The target was an HTH LytTR-type domain-containing protein from Bacteroidota.

Target sequence: MQKEKIYIQSQTGISFLDIKDILYCVAEGNYTKIMMTDNSSYIVSKHLKKIEEQLPAPIFFRCHRSWIINLNHVKEMCRNQKHTLIMNNHEAIKLSVRNIAKFRKTIDLCFNSFKN

Starting minibinder sequence: SAEEFLRRLLRLIRRMLRRIRKKKRGEKEEEMIRALEEFIREAEELIRLVREQGAESKEIKQRIMQLALRVAFSQ

Predicted complex (target, then binder):
Amino acid sequence: MQKEKIYIQSQTGISFLDIKDILYCVAEGNYTKIMMTDNSSYIVSKHLKKIEEQLPAPIFFRCHRSWIINLNHVKEMCRNQKHTLIMNNHEAIKLSVRNIAKFRKTIDLCFNSFKN
Amino acid sequence: SAEEFLRRLLRLIRRMLRRIRKKKRGEKEEEMIRALEEFIREAEELIRLVREQGAESKEIKQRIMQLALRVAFSQ
């Protein structure tokens, strides 16, 4: 059975968060902000690496040293910059050069017969 | 076309799944297998939707892009 919720301890107490409703996690100093799809957020006194260990890896991706994003909530990829993902809440998140290269390689493999 | 893109992506996902199934299986490998199987189901559903409705829907375009990102970053 796959995880459907994570347990966190925030300033308001213990919360069980539905993994599907997490947009992203971002490092802010010594704590991590977890942003939810309903625009609520939670502040947790844990480093981003510790949060990453609790999240399912292929769905949640560490795209930058300060960001873990839920790939199921990416709205679009900015075409004119090609290294920015736009999340469903309109937040813009930069990809590392390595991750841009991975995405381009996959897209190129799939796009070869796409144009006339 | 969007359908042709998805079929190529599906072939890539299937290749990835075959490769990981040949490895000695620990918890990470089993988690990845389950994820790739889910990616296959999503690709097949998107192909069906594109055939029925076309790829003009914002939701369908977004789901295609999301699947491509998940595949790219699972390699």
């Amino acid at each position: 059975m796959q995880k459907e919720k994570i347990y966190i301890q925030s300033q308001t107490g213990i919360s069980f968060l539905d993994i599907k409703d997490i947009l992203y996690c971002v490092a802010e100093g010594n704590y991590t902000k977890i942003m939810m799809t309903d625009n609520s957020s939670y502040i947790v006194s844990k480093h981003l690496k510790k949060i990453e260990e609790q999240l399912p890896a292929p769905i949640f991706f560490r795209c930058h040293r300060s960001w873990i994003i839920n790939l199921n909530h990416v709205k679009e990829m900015c075409r004119n910059q090609k290294h920015t993902l736009i999340m469903n809440n309109h937040e813009a998140i930069k990809l590392s050069v390595r991750n841009i290269a991975k995405f381009r390689k996959t897209i190129d493999l799939c796009f070869n017969s796409f144009k006339n | 076309s969007a359908e042709e893109f998805l079929r190529r992506l599906l072939r890539l996902i299937r290749r990835m799944l075959r490769r990981i199934r040949k490895k000695k299986r620990g918890e990470k490998e089993e988690e990845m297998i389950r994820a790739l199987e889910e990616f296959i189901r999503e690709a097949e559903e998107l192909i069906r939707l594109v055939r029925e409705q076309g790829a003009e829907s914002k939701e369908i375009k977004q789901r295609i892009m999301q699947l491509a990102l998940r595949v790219a970053f699972s390699q």

All structures and outcomes described here were computed rather than measured, and experiments might show different effects on binding.

## Trial 1: Met65Leu

With Met65Leu, in the binder's third helix, the design ranked far higher than the start and became the incumbent. Methionine had lain against target Val74 and Glu76; leucine kept Glu76 and exchanged Val74 for Phe103. Nearby, binder Leu69 gained target Leu71, while binder Phe73 lost target Leu95. The compact, branched leucine probably fitted the hydrophobic surface around Phe103 better than the flexible methionine.

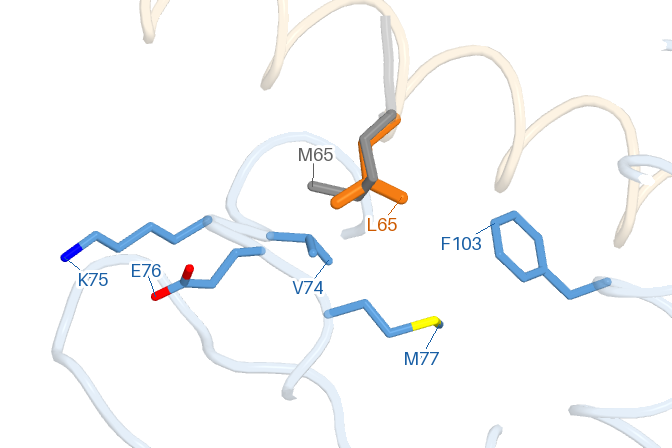
Met65Leu beside target Val74, Glu76 and Phe103, with the old side chain in gray, the new one in orange and target residues in blue. These views use one predicted model apiece and draw its polar contacts as dashes; the text follows the consensus of the predictions, so the two can differ.

## Trial 2: Phe73Tyr

Phe73Tyr ranked far lower than the incumbent. Near the end of the third helix, phenylalanine had rested among target Phe61, Leu71, Asn99 and Lys102. Tyrosine kept only Phe61 of these and met Phe103. Its hydroxyl made no hydrogen bond to the target, suggesting that the added length displaced the ring without compensation.

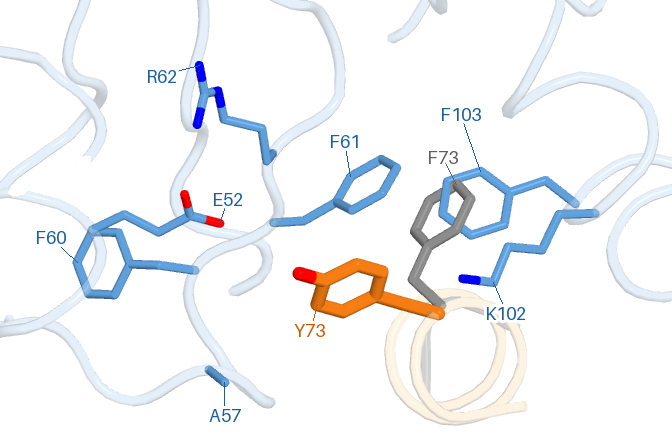
Phe73Tyr with target Phe61, Lys102 and Phe103.

## Trial 3: Leu65Met/Gln66Asn

The pair Leu65Met/Gln66Asn placed the design far lower, and its position on the target could not be predicted reliably. In the incumbent, binder Leu65 touched target Glu76 and Phe103, and binder Gln66 hydrogen-bonded to the backbone of target Asn72 and Val74. Restoring methionine undid a favorable substitution, and the shorter asparagine may have added to the cost.

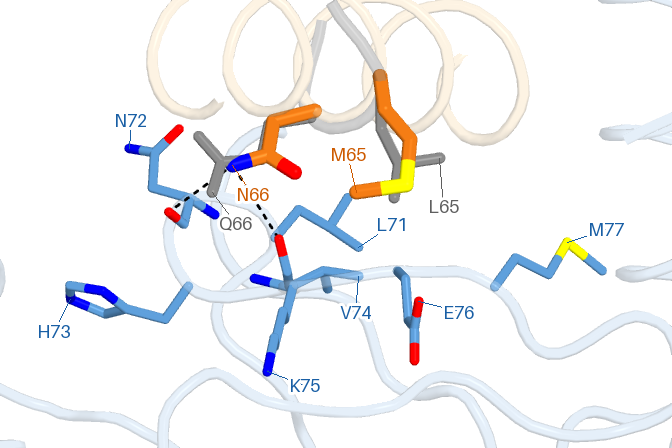
Leu65Met/Gln66Asn along the target stretch from Leu71 to Met77.

## Trial 4: Phe73Asn

Phe73Asn left the ranking about the same, and phenylalanine was retained. Asparagine still touched target Phe61 and Leu71, lost Asn99, and formed hydrogen bonds to Lys102 and the backbone of Pro58 and Phe60. Binder Phe5 also moved from target Ile107 and Phe111 toward Leu109 and Ser113. The small amide's polar bonds plausibly made up for the missing ring.

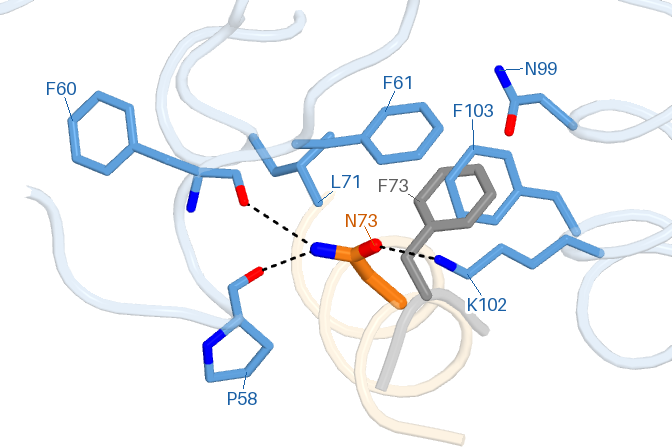
Phe73Asn among target Pro58, Phe60, Phe61, Leu71 and Lys102.

## Trial 5: Leu65Arg/Leu69Ile

The variant carrying Leu65Arg/Leu69Ile, both in the third helix, ranked lower. Arginine gave up target Glu76 and Phe103 and found no lasting partner. Isoleucine kept target Val74 and Phe103 but traded Leu71 and Leu85 for Glu76. The binder shifted, bringing its Glu31 against target Pro56 and Ala57. Poorer hydrophobic packing was a likely cause, although either substitution could have been responsible.

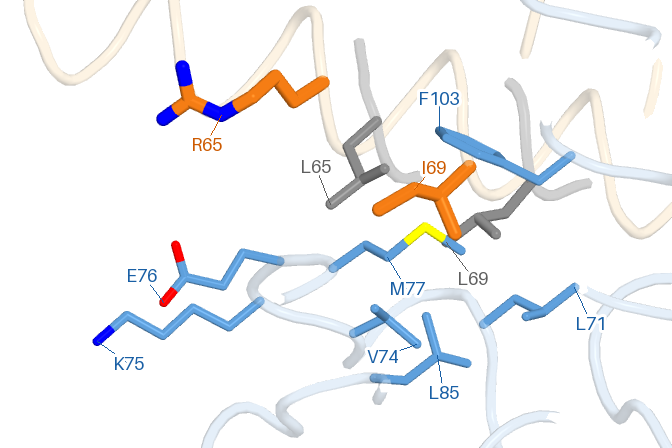
Leu65Arg/Leu69Ile with target Leu71, Val74, Glu76, Leu85 and Phe103.

## Trial 6: Ala68Glu

Ala68Glu lowered the ranking. Like the alanine before it, this third-helix glutamate touched target Phe103, and it added a salt bridge to target Arg79. In the binder's second helix, Met32 replaced Phe39 against target Pro58. The salt bridge apparently did not repay the cost of drawing a carboxylate out of water beside an aromatic ring.

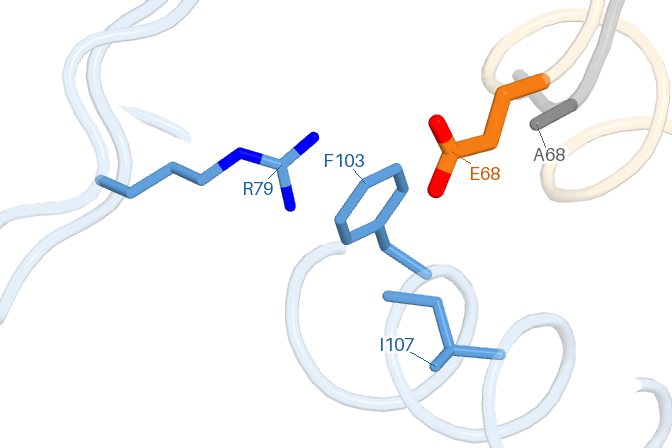
Ala68Glu near target Arg79, Phe103 and Ile107.

## Trial 7: Phe5Leu/Gln66Phe

Together, Phe5Leu/Gln66Phe ranked lower than the incumbent. In the first helix, Phe5 had covered target Ile107, Cys110 and Phe111, whereas leucine reached Cys110 and Ser113. The ring at binder position 66 could not reproduce glutamine's hydrogen bonds to the target backbone, and it settled against target Pro58, Ile59 and Leu71 as the binder shifted. Either loss could have mattered.

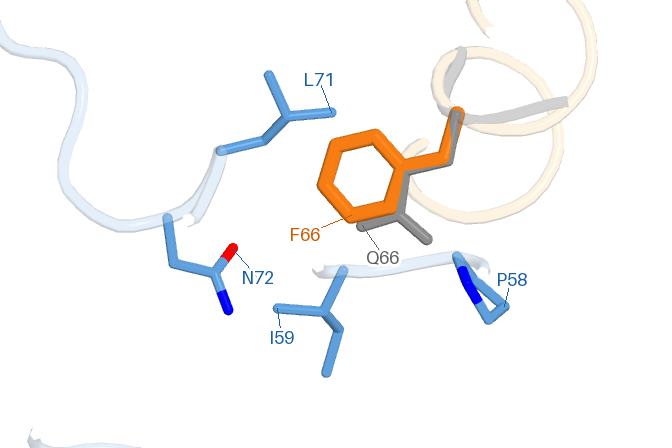
Gln66Phe with target Pro58, Ile59, Leu71 and Asn72, the old binder superposed on the new pose.

## Trial 8: Arg8His/Leu65Gln

A far lower ranking followed Arg8His/Leu65Gln, and no dependable bound arrangement emerged. Arg8, in the binder's first helix, had touched target Cys110 and hydrogen-bonded to Asn112, while binder Leu65 had met target Glu76 and Phe103. A polar glutamine may have suited that ring poorly, but its effect could not be separated from that of the histidine.

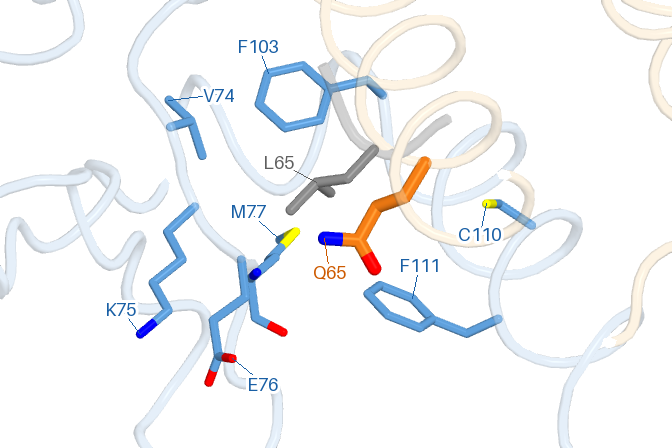
Leu65Gln with target Val74, Glu76, Met77 and Phe103.

## Trial 9: Glu4Ile/Phe73Trp

Glu4Ile/Phe73Trp ranked lower. Binder Glu4 had only grazed target Cys110 and Asn112, and isoleucine made no persistent contact. Tryptophan kept target Phe61, Leu71 and Lys102, lost Asn99, and added Pro58, Phe103 and a hydrogen bond to the Phe60 backbone. These richer contacts did not explain the decline. Taken with tyrosine, the result hinted that larger rings fitted poorly here, though Ile4 may have contributed.

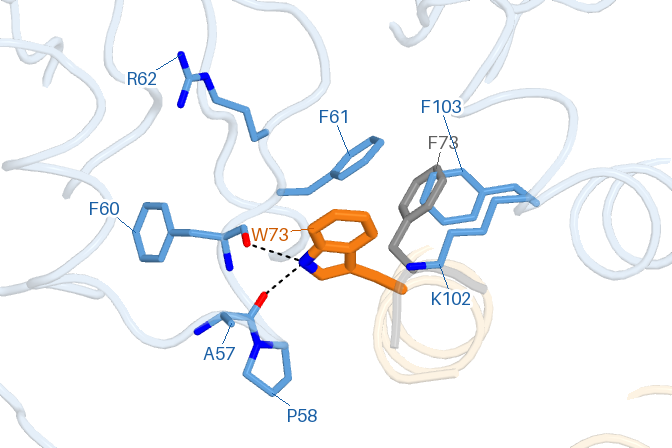
Phe73Trp among target Pro58, Phe60, Phe61, Lys102 and Phe103.

## Trial 10: Gln62Phe

The design ranked lower with Gln62Phe. Early in the third helix, glutamine had lain along target Lys75 and hydrogen-bonded to Asn88 and the Val74 backbone. Phenylalanine merely brushed target Leu71 and Asn72, and the binder docked differently. The polar contacts at this position therefore seemed to help set the binder's orientation.

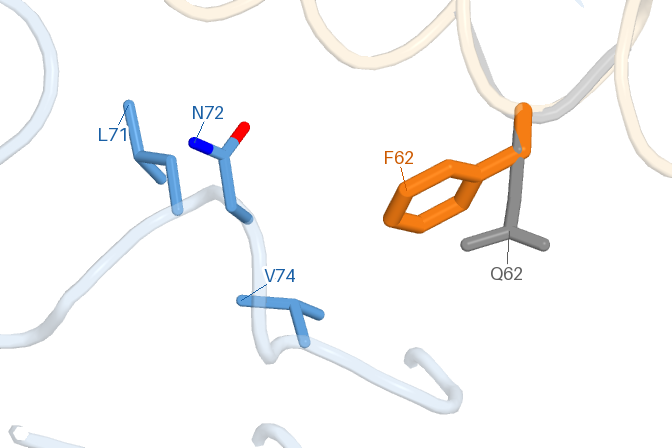
Gln62Phe with target Leu71, Asn72 and Val74, the old binder superposed on the new pose.

## Trial 11: Arg8Asn/Ile64Arg

Arg8Asn/Ile64Arg ranked higher, and both substitutions joined Leu65 in the incumbent. Asparagine stayed against target Cys110, replaced arginine's hydrogen bond to Asn112 with one to the Cys110 backbone, and reached Phe114, as did binder Arg11. Position 64, in the third helix, held no stable target contact before or after. The short amide may have seated the first helix more closely, but an indirect benefit from Arg64 remained possible.

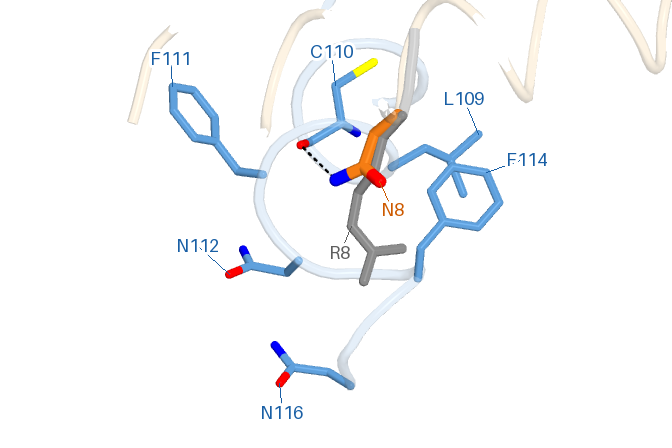
Arg8Asn beside target Cys110, Asn112 and Phe114.

## Trial 12: Arg21Lys

Arg21Lys made no appreciable difference to the ranking and was not kept. Neither residue engaged the target from this part of the first helix, and the positive charge was conserved. Elsewhere, binder Asn8 and Arg11 lost target Phe114, and binder Lys61 approached the like-charged target Arg79, without evident cost.

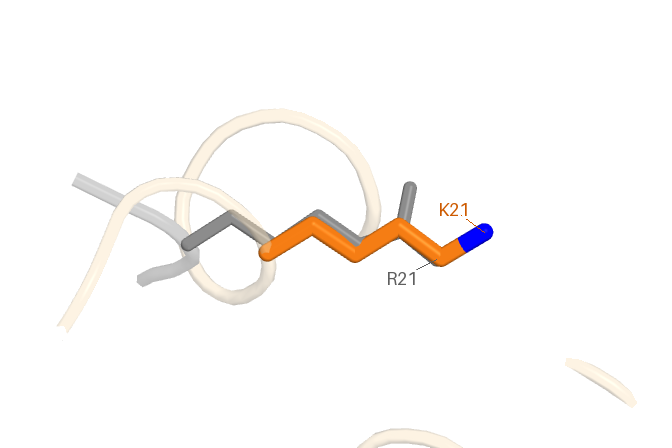
Arg21Lys, with no target residue near enough to be drawn.

## Trial 13: Leu69Trp/Ala72Phe

With Leu69Trp/Ala72Phe, the design ranked far lower and could not be placed on the target with confidence. Binder Leu69 had nestled among target Leu71, Val74, Leu85 and Phe103, and binder Ala72 had sat against target Phe103 and Thr106. Large rings on successive helical turns probably overfilled this closely fitted region, although neither was tested alone.

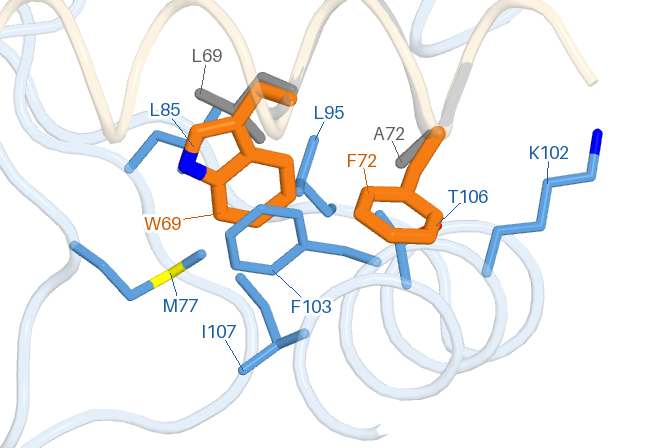
Leu69Trp/Ala72Phe superposed on the earlier design's pose, with target Leu85, Leu95, Phe103 and Thr106.

## Trial 14: Ala68Val

Ala68Val lifted the design higher in the ranking and was carried forward. The incumbent's alanine had only skimmed target Phe103, Thr106 and Ile107, whereas valine packed against Phe103 and Ile107. Binder Glu4 gained target Phe114 as binder Arg11 lost it; binder Phe73 regained target Leu95, and binder Ala72 left target Phe103. A modest nonpolar enlargement appeared to fill a hydrophobic gap for which glutamate had been ill suited.

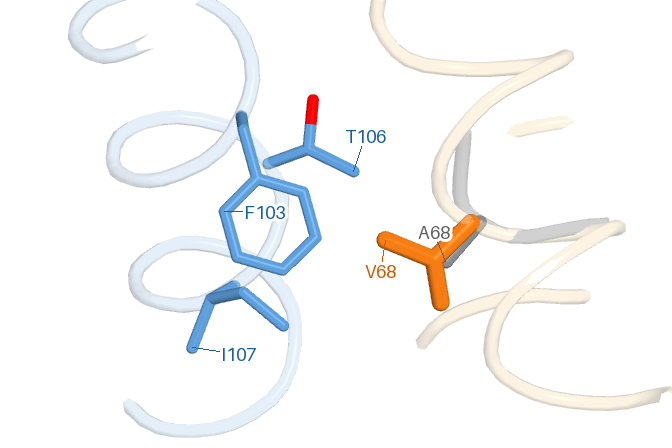
Ala68Val facing target Phe103, Thr106 and Ile107.

## Trial 15: Gln62Glu

Gln62Glu ranked about level with the incumbent, so glutamine stayed. Glutamate lost the hydrogen bonds to target Val74 and Asn88 but remained against Lys75 and formed a salt bridge with it. One kind of polar attachment seemingly replaced another, an exchange that phenylalanine could not have offered.

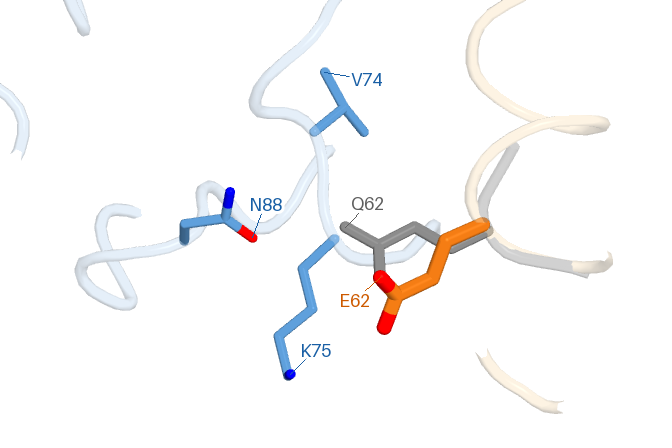
Gln62Glu with target Val74, Lys75 and Asn88.

## Trial 16: Glu38Lys/Gln66Asn

The combination Glu38Lys/Gln66Asn ranked lower. In the second helix, lysine lost glutamate's faint contact with target Gln2. Binder Asn66 preserved the hydrogen bond to the backbone of target Asn72 but not that to Val74. The amide's shorter reach was the more obvious explanation, though the charge reversal at position 38 could also have counted.

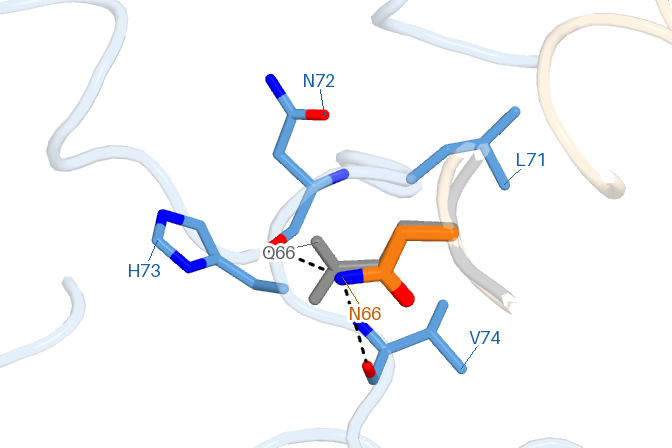
Gln66Asn beside target Leu71, Asn72, His73 and Val74.

## Trial 17: Glu38Asp

The ranking was essentially unchanged by Glu38Asp, which was not adopted. Aspartate, like glutamate, made only glancing contact with target Gln2. With the charge preserved, side-chain length seemed to matter little at this edge of the interface.

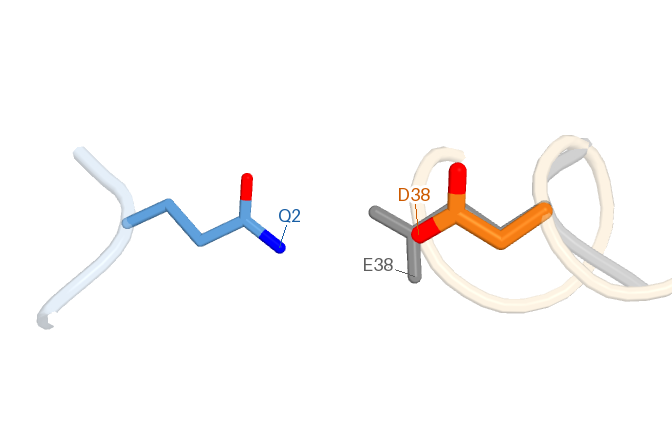
Glu38Asp near target Gln2.

## Trial 18: Glu31Ile

Glu31Ile ranked roughly alongside the incumbent and did not replace it. This second-helix glutamate had lightly touched target Pro56 and Ala57, and isoleucine just reached Ala57. The position was presumably too peripheral for a hydrophobic side chain to bury useful surface.

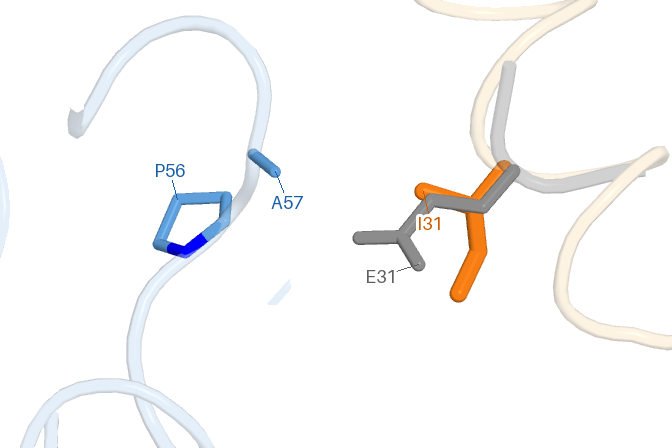
Glu31Ile near target Pro56 and Ala57.

## Trial 19: Phe5Val

Phe5Val ranked lower than the incumbent. Phenylalanine had spanned Ile107, Cys110 and Phe111 on a target helix, while valine retained only Phe111. The smaller side chain was probably unable to cover this hydrophobic patch, consistent with the earlier paired trial that placed leucine here.

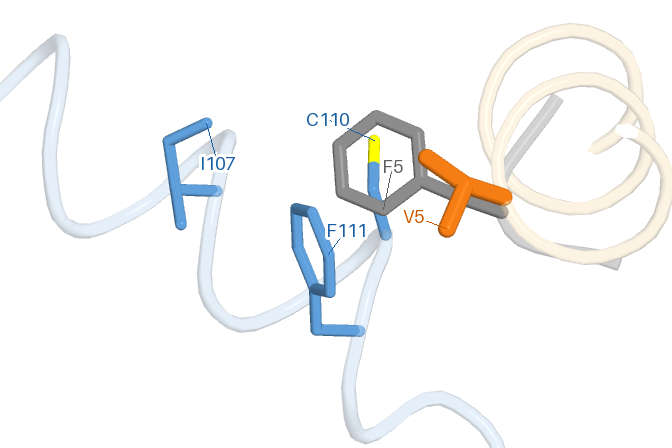
Phe5Val with target Ile107, Cys110 and Phe111.

## The final design and the target's preferences

The best design carried Arg8Asn/Ile64Arg/Met65Leu/Ala68Val. It ranked far higher than the start, and its interface was predicted with confidence.

Final sequence: SAEEFLRNLLRLIRRMLRRIRKKKRGEKEEEMIRALEEFIREAEELIRLVREQGAESKEIKQRRLQLVLRVAFSQ

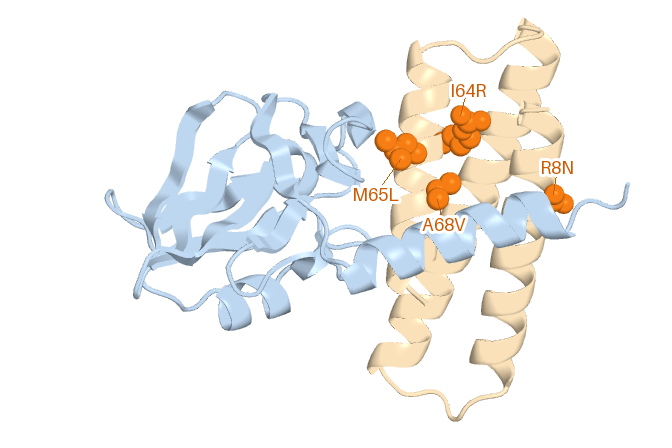
The final complex, with the target in pale blue, the binder in pale orange and side chains that differ from the start as orange spheres.

The predictions favored a third helix presenting moderately sized aliphatic side chains to the surface around target Phe103. Leu65 and Val68 each improved the binder as single substitutions, while its Leu69 reached target Leu71, Val74 and Leu85, and its Ala72 sat against target Thr106. Position 73 accepted either phenylalanine or a hydrogen-bonding asparagine.

Beside this core, the predictions favored polar side chains with sufficient reach: glutamine or glutamate at position 62 for target Lys75, and glutamine at 66 for the backbone of target Asn72 and Val74. On the first helix, they favored Phe5 and Asn8 around target Cys110, although Asn8 was tested only with binder Arg64. Single substitutions at peripheral positions 21, 31 and 38 changed little.

The choices to avoid, on these predictions, were valine at position 5, phenylalanine at 62, glutamate at 68 and tyrosine at 73. Paired substitutions argued less directly against polar residues at 65, a shorter or aromatic residue at 66, and bulky rings at 69 and 72 or tryptophan at 73.